Student: Which surface of the target, a FAS1-like dehydratase domain-containing protein from Chloroflexota, does this minibinder cover?

The target sequence, possibly one domain of the protein, is MNIKYAKKELDREYYSGPFLITEKLIAQFKNLNITKNQSSIFDNNVSSAEICNLFMPSLHKPDIKIEFGNLVFFAGQTMDLLSDVSSGDTLTASTKLSNVYSKTGRSGKMVFIEWKIIFKNQKNEYVSKIKESFVRIET

The starting binder is DDDDFDDDFDDDFRGRPGGRRIRYEPPFPPSDPEYRPFAEEYLALLPEVKREPLSPEERDLRKRILLLAFWRSMMRRVELQ

Predicted starting complex, target first:
Amino acid sequence: MNIKYAKKELDREYYSGPFLITEKLIAQFKNLNITKNQSSIFDNNVSSAEICNLFMPSLHKPDIKIEFGNLVFFAGQTMDLLSDVSSGDTLTASTKLSNVYSKTGRSGKMVFIEWKIIFKNQKNEYVSKIKESFVRIET
Amino acid sequence: DDDDFDDDFDDDFRGRPGGRRIRYEPPFPPSDPEYRPFAEEYLALLPEVKREPLSPEERDLRKRILLLAFWRSMMRRVELQ
Repeated sequence: MNIKYAKKELDREYYSGPFLITEKLIAQFKNLNITKNQSSIFDNNVSSAEICNLFMPSLHKPDIKIEFGNLVFFAGQTMDLLSDVSSGDTLTASTKLSNVYSKTGRSGKMVFIEWKIIFKNQKNEYVSKIKESFVRIET
Repeated sequence: DDDDFDDDFDDDFRGRPGGRRIRYEPPFPPSDPEYRPFAEEYLALLPEVKREPLSPEERDLRKRILLLAFWRSMMRRVELQ
């Protein structure tokens, strides 16, 4: 692997939050989530852990100074839904850089950056675990 | 091979068994000309942000919610087994 980046950041944890969960926020999130597979909504006080996606742009992520690529794209996200959230809950997130690696594709070299995120509630219970990937390319 | 991540046995991802797992994937690269319908969908959501007087913090949250809605309307959501 020949990728130059701030390797000291690998596996280093950064914390974000607290994020307050309100009835209004849950209602707004449910209006966004138009999936037919989640039609069973009991009330406005409870949401699936997918609501954690609202806070992804607010997470503290270090600049890892990757020396490759002039374009960055979202490459996907996998989320484990471990517990529901209720109005009144406060979430905190830990974020870490978990991997930086390259692949050669049909448009040339690609560099992937993987982030792992864990959301917990005020009782220190797991809400979600997220693996989020971005890809850098040179044009 | 890439199943090591999905097995949830690393130190940071020792979660509870039986959880649901969701995958969000882009349907096509952002440079694709088909990106225009997603931009039009985002613009259609902006008038709702202007509807009422909001604090700067509330307005920022509303923009993040609209951006997530726009982003999710573009992403393929798959529940994994």

Tutor: It covers a strand edge and the neighbouring helices. The binder's first strand pairs with the target's backbone at Gln77, Met79 and Leu81, while its second helix lies against the target's Gln28, Phe29 and Leu54. All structures and binding effects here are computed, not measured, and may be mistaken.

Student: With that binder as the baseline, what comes of changing its Ile22 to Lys, Pro26 to Gln, Met75 to Ile and Leu80 to Ile?

Tutor: This mutant is predicted to be severely damaging, and it cannot be placed reliably on the target. In the baseline, Ile22 rests against the target's Glu50 and Leu81, and Pro26 and Met75 both meet target Phe74. Polar replacements may spoil that packing, though no single one can be blamed.

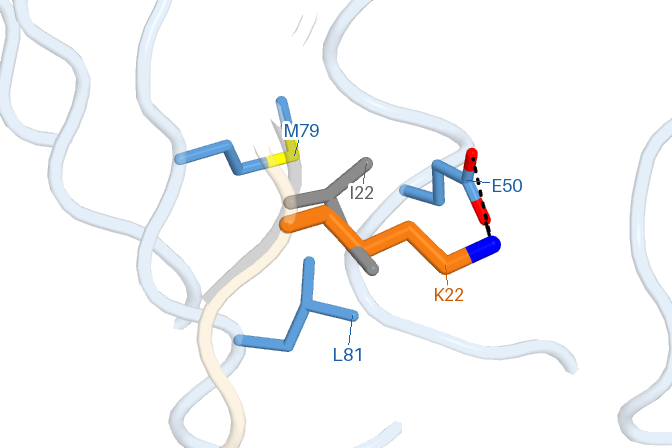
Ile22 to Lys beside target Glu50, Met79 and Leu81, with the old side chain gray, the new orange and target residues blue. Only one of the repeated predictions is pictured each time, with dashes for its possible hydrogen bonds; the text follows the consensus of the predictions, so the two can differ.

Student: What about Arg21 to Leu with Arg77 to Asn?

Tutor: Predicted affinity falls, and no dependable pose emerges. Arg21 forms a salt bridge with target Asp80, as Arg77 does with target Glu50. Neither replacement supplies a positive charge, which plausibly explains the loss.

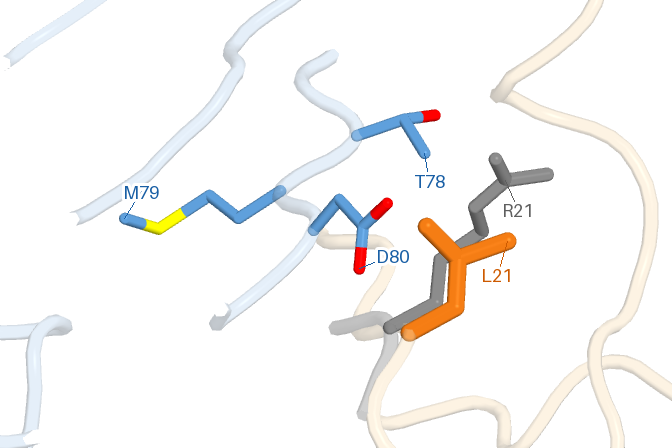
Arg21 to Leu near target Thr78, Met79 and Asp80.

Student: And Tyr24 to Asn with Trp71 to Arg?

Tutor: The pair ranks worse, with its placement uncertain. Tyr24 hydrogen-bonds to target Glu50 and lies against target Gln77, while Trp71 meets target Phe74. Short Asn and charged Arg probably cannot stand in for those broad rings.

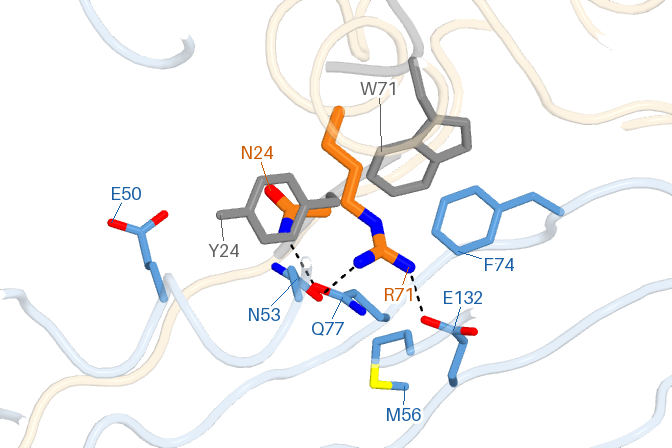
Tyr24 to Asn and Trp71 to Arg around target Glu50, Phe74 and Gln77.

Student: Suppose the replacements are Tyr24 to Asp and Ala69 to Pro.

Tutor: They are predicted to be deleterious, again without a trustworthy pose. Asp would bring a negative charge near target Glu50. Ala69 only grazes target Leu32, but proline lacks a backbone amide hydrogen and could disrupt the binder's second helix.

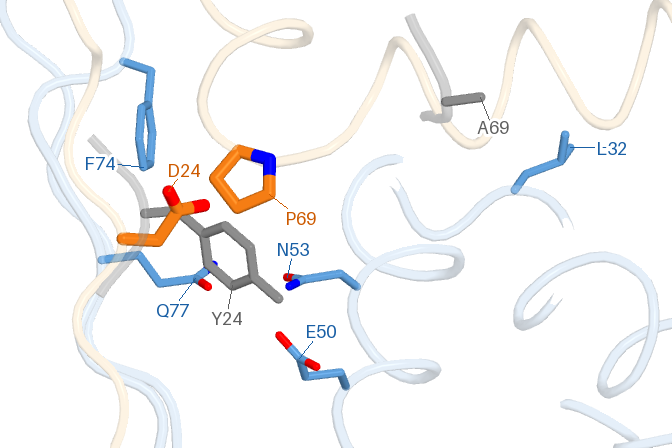
Tyr24 to Asp and Ala69 to Pro with target Leu32, Glu50 and Gln77.

Student: How do Asp12 to Gln and Arg72 to Lys fare?

Tutor: They are predicted to be neutral, so the baseline stays. Lys72 keeps the salt bridge to target Glu50 and leans on target Phe42 instead of Phe29. Either residue at binder position 12 merely brushes target Lys129.

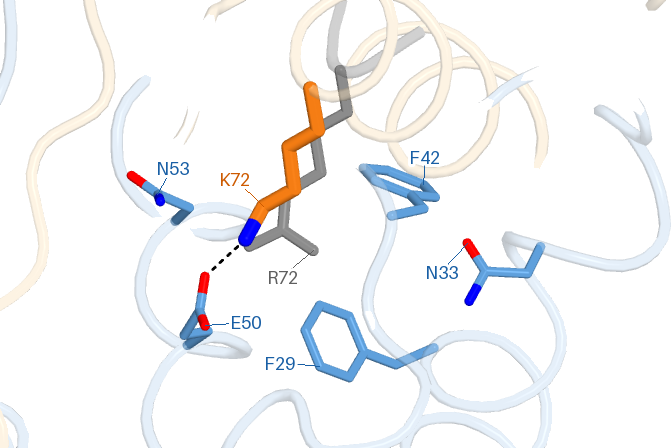
Arg72 to Lys among target Phe29, Phe42 and Glu50.

Student: What of Arg62 to Ala with Arg72 to Gly?

Tutor: That is predicted to be tolerated, without gain. Arg62 has no lasting contact to lose. Gly72 gives up the bridge to target Glu50, but binder Arg20 and Arg77 gain hydrogen bonds to the backbone of target Asn45, perhaps compensating.

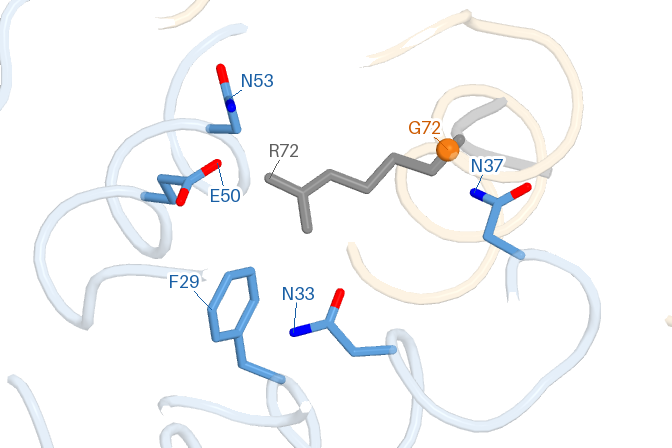
Arg72 to Gly near target Phe29, Asn37 and Glu50.

Student: And Gly15 to Arg with Ile22 to Val?

Tutor: The mutant scores about level with the baseline and is not kept. Val22 retains the backbone bond to target Met79 and the packing on target Leu81, though it no longer reaches target Glu50. A smaller hydrophobic residue seems sufficient. Binder position 15 stays out of contact.

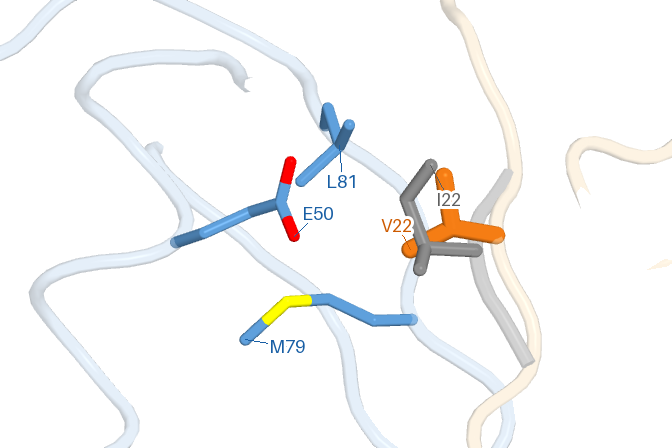
Ile22 to Val beside target Glu50, Met79 and Leu81.

Student: What happens with Pro30 to Leu and Arg77 to His?

Tutor: It scores below the baseline, and its pose is unresolved. Pro30 sits in a loop with no persistent target contact, so suspicion falls on Arg77. Histidine is shorter and mostly uncharged, probably a poor partner for target Glu50.

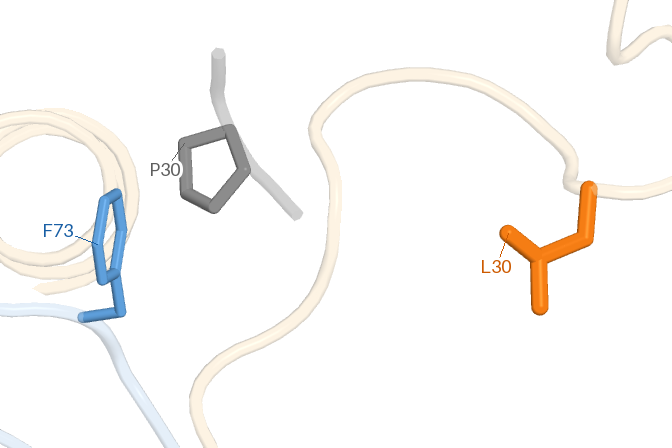
Pro30 to Leu near target Phe73, with the mutant laid onto the baseline's pose.

Student: Consider Asp8 to Tyr, Ile22 to Met, Arg64 to Gln and Arg77 to Leu.

Tutor: Together they are predicted to be damaging, leaving no reliable pose. Leu77 cannot form a salt bridge with target Glu50, and the hydrogen bond from Arg64 to target Ser58 is at risk. Each mutant lacking Arg77 so far ranks worse, though always alongside other replacements.

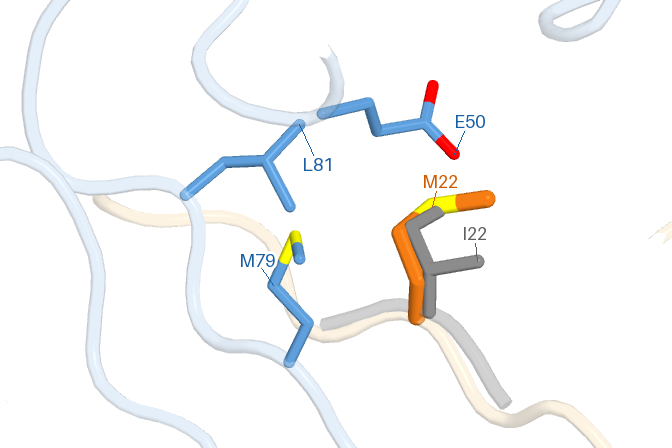
Ile22 to Met with target Glu50, Met79 and Leu81.

Student: How about Arg21 to His and Arg23 to Tyr?

Tutor: Predicted affinity falls, and the binder's position is unclear. Both arginines lie against target Thr78, with Arg23 hydrogen-bonding to it and Arg21 pairing with target Asp80. Stiff rings may suit this polar face less well than long, flexible, charged chains.

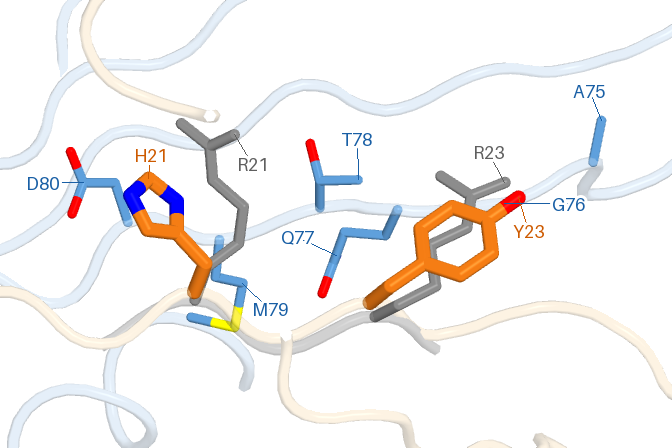
Arg21 to His and Arg23 to Tyr along target Gly76, Thr78 and Asp80.

Student: What do Ile22 to Val, Glu40 to Ala, Leu43 to Glu and Ile65 to Leu give?

Tutor: This mutant ranks better and becomes the baseline. Leu65 keeps the contacts with the target's Gln28 and Leu54 and adds its Leu32, while Val22 still rests on target Leu81. The pose shifts, and binder Arg20 gains a hydrogen bond to target Asn45. Binder positions 40 and 43 make no regular target contact. Wider hydrophobic packing by Leu65 may help, but its effect is not isolated.

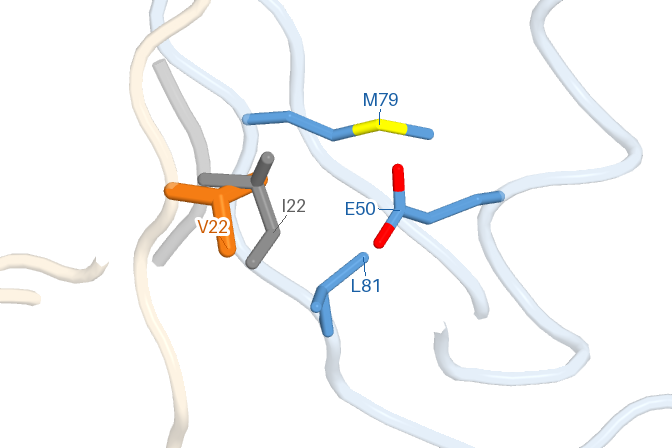
Ile22 to Val against target Glu50, Met79 and Leu81.

Student: From there, what about Pro27 to Ala and Pro53 to Gly?

Tutor: They are predicted to be beneficial, and both carry forward. Neither loop position holds a target contact before or after, so direct contacts do not explain it. Freer loops might let the second helix settle, as binder Arg64 gains a hydrogen bond to the backbone of target Leu54, and binder Arg72 one to target Asn33.

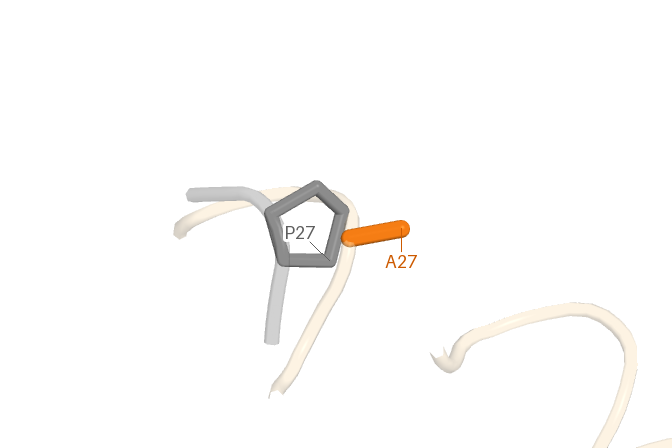
Pro27 to Ala, with no target residue near enough to draw.

Student: And Arg20 to Lys with Arg21 to His?

Tutor: Predicted affinity falls sharply. Lys20 preserves the contacts with target Asn45 and Leu81, but His21 trades the salt bridge with target Asp80 for a hydrogen bond and packing. The binder shifts, and its Arg23 loses the hydrogen bond to target Thr78. His21 looks the likelier cause.

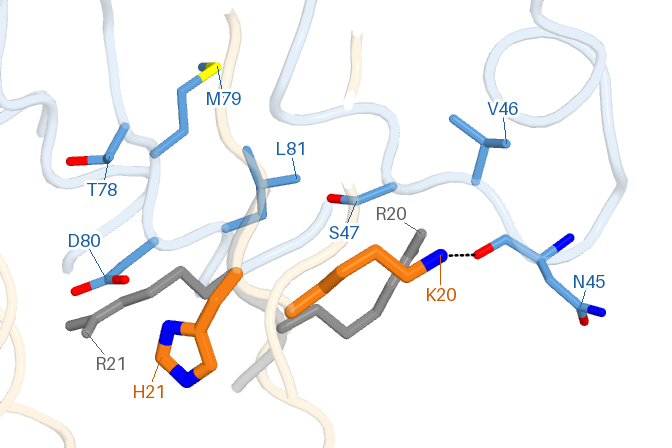
Arg20 to Lys and Arg21 to His near target Asn45, Asp80 and Leu81.

Student: What follows from Glu41 to Ala and Met75 to Thr?

Tutor: Predicted affinity rises, making this the baseline. Thr75 meets target Phe74 as Met did, and Ala41 just brushes target Leu32, so local contacts explain little. Farther away, binder Phe5 gains packing on target Lys96 and Lys116, and binder Phe9 on target Lys131, although contacts with target Phe73 disappear.

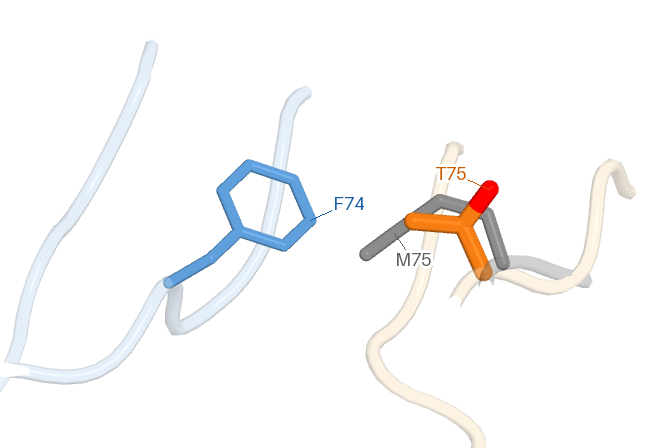
Met75 to Thr beside target Phe74.

Student: How do Gly19 to Ala and Arg72 to Leu compare?

Tutor: They score below the baseline. By now Arg72 only grazes target Asn33. Leu72 likewise skims target Leu32 and Asn33, and Ala19 skims target Leu81. These faint contacts offer no clear reason for the drop.

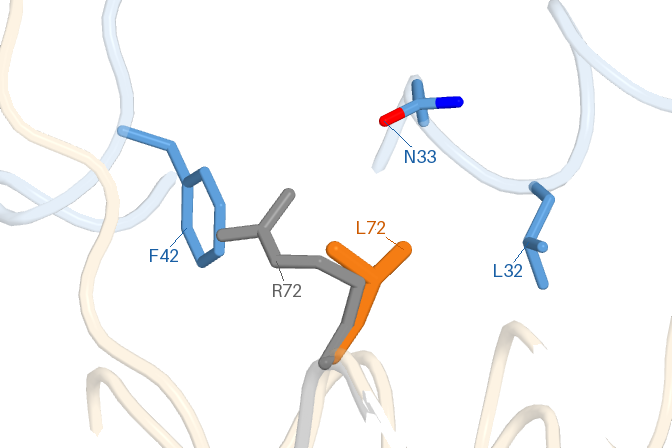
Arg72 to Leu near target Leu32, Asn33 and Phe42.

Student: What about Arg16 to Met with Leu67 to Arg?

Tutor: The pair is predicted to be neutral and is not adopted. Met16 settles more closely on target Leu82, while Arg67 loosens the contact with target Pro57. The effects may cancel, or both may be small.

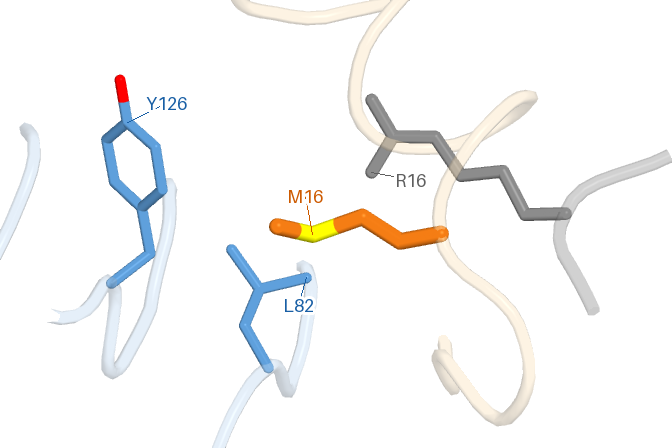
Arg16 to Met near target Leu82 and Tyr126, with the old binder laid onto the new pose.

Student: And Leu67 to Arg with Trp71 to Phe?

Tutor: These are predicted to be tolerated, leaving the baseline unchanged. Here Arg67 does lie against target Pro57. Phe71 gives up the target's Asn53 and Gln77 but keeps its Phe74, suggesting that a smaller aromatic ring can serve.

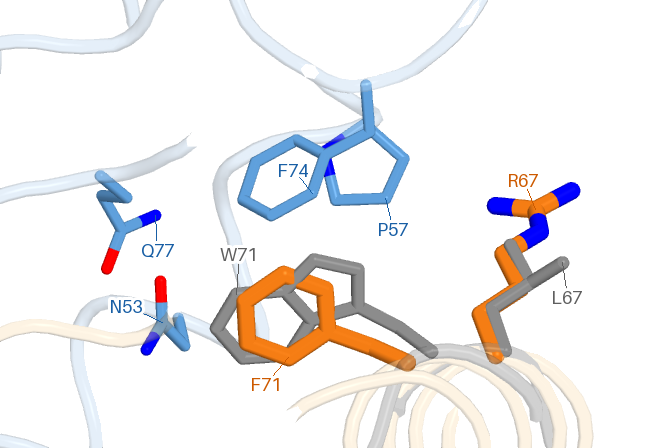
Trp71 to Phe and Leu67 to Arg with target Asn53, Pro57, Phe74 and Gln77.

Student: Take Asp8 to Asn, Glu25 to Asp, Ala69 to Arg and Arg72 to Lys.

Tutor: That mutant ranks far worse. Asp8 hydrogen-bonds to target Tyr126 and, through its backbone, to target Lys129, whereas Asn8 holds neither. Asp25 still grazes target Phe74, but Arg69 and Lys72 lose touch with the target. The pose moves, and binder Phe9 leaves target Lys131. Release of that loop may contribute, though the replacements cannot be separated.

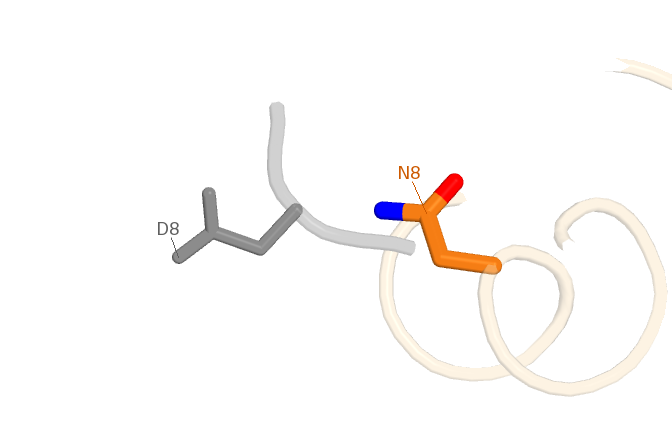
Asp8 to Asn, with the old binder laid onto the new pose and no target residue close enough to draw.

Student: What about Glu25 to Lys with Arg72 to Asp?

Tutor: It is predicted to be strongly deleterious. Lys25 still only brushes target Phe74, while Asp72 meets target Ile34 in a shifted pose. The binder's Phe38, Leu61 and Trp71 lose their packing on the target's Leu32, Leu25 and Gln77, respectively. Asp72 might be repelled by target Glu50, but either charge reversal could be responsible.

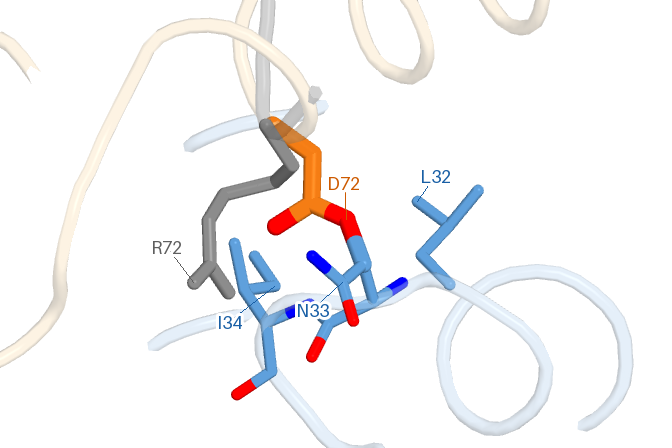
Arg72 to Asp beside target Leu32, Asn33 and Ile34.

Student: Which design ranks best overall?

Tutor: The one combining Ile22 to Val, Pro27 to Ala, Glu40 to Ala, Glu41 to Ala, Leu43 to Glu, Pro53 to Gly, Ile65 to Leu and Met75 to Thr. It scores far above the start, and its interface is predicted with confidence.

Its sequence is DDDDFDDDFDDDFRGRPGGRRVRYEPAFPPSDPEYRPFAAAYEALLPEVKREGLSPEERDLRKRLLLLAFWRSMTRRVELQ

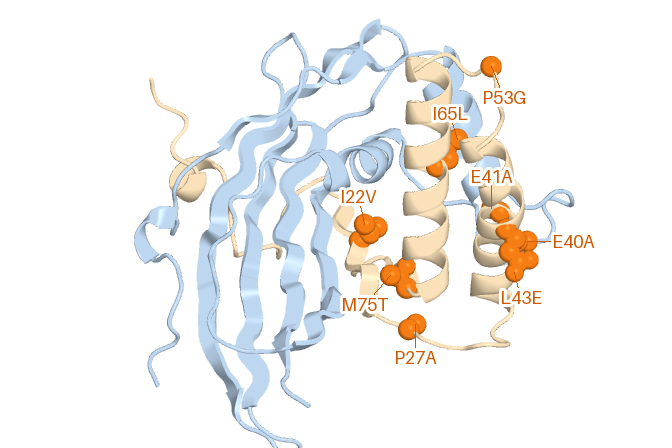
The final complex, with the target pale blue, the binder pale orange and side chains that differ from the start as orange spheres.

Student: So what does this target want from a binder?

Tutor: The predictions favor a strand that pairs with the target's Leu81, Met79 and Gln77 through binder positions 20, 22 and 24, with Val or Ile at 22 and Tyr at 24. They also favor binder Arg21, Arg23 and Arg77, facing the target's Asp80, Thr78 and Glu50, respectively.

Around that strand, they favor nonpolar packing. Binder Pro26 and an aromatic residue at 71 meet target Phe74, binder Leu61, Leu65 and Leu68 cover the target's helices, and binder Phe5 and Phe9 lie along target lysines, with the loop's Asp8 adding hydrogen bonds. Binder position 67 accepts Leu or Arg, and 72 accepts Lys or Gly in the starting design.

Since the replacements come in groups, the warnings are inferences. The predictions argue against removing the binder's arginines at 21, 23 or 77, putting charge at 22, shrinking Tyr24, or introducing proline at 69 or an acid at 72.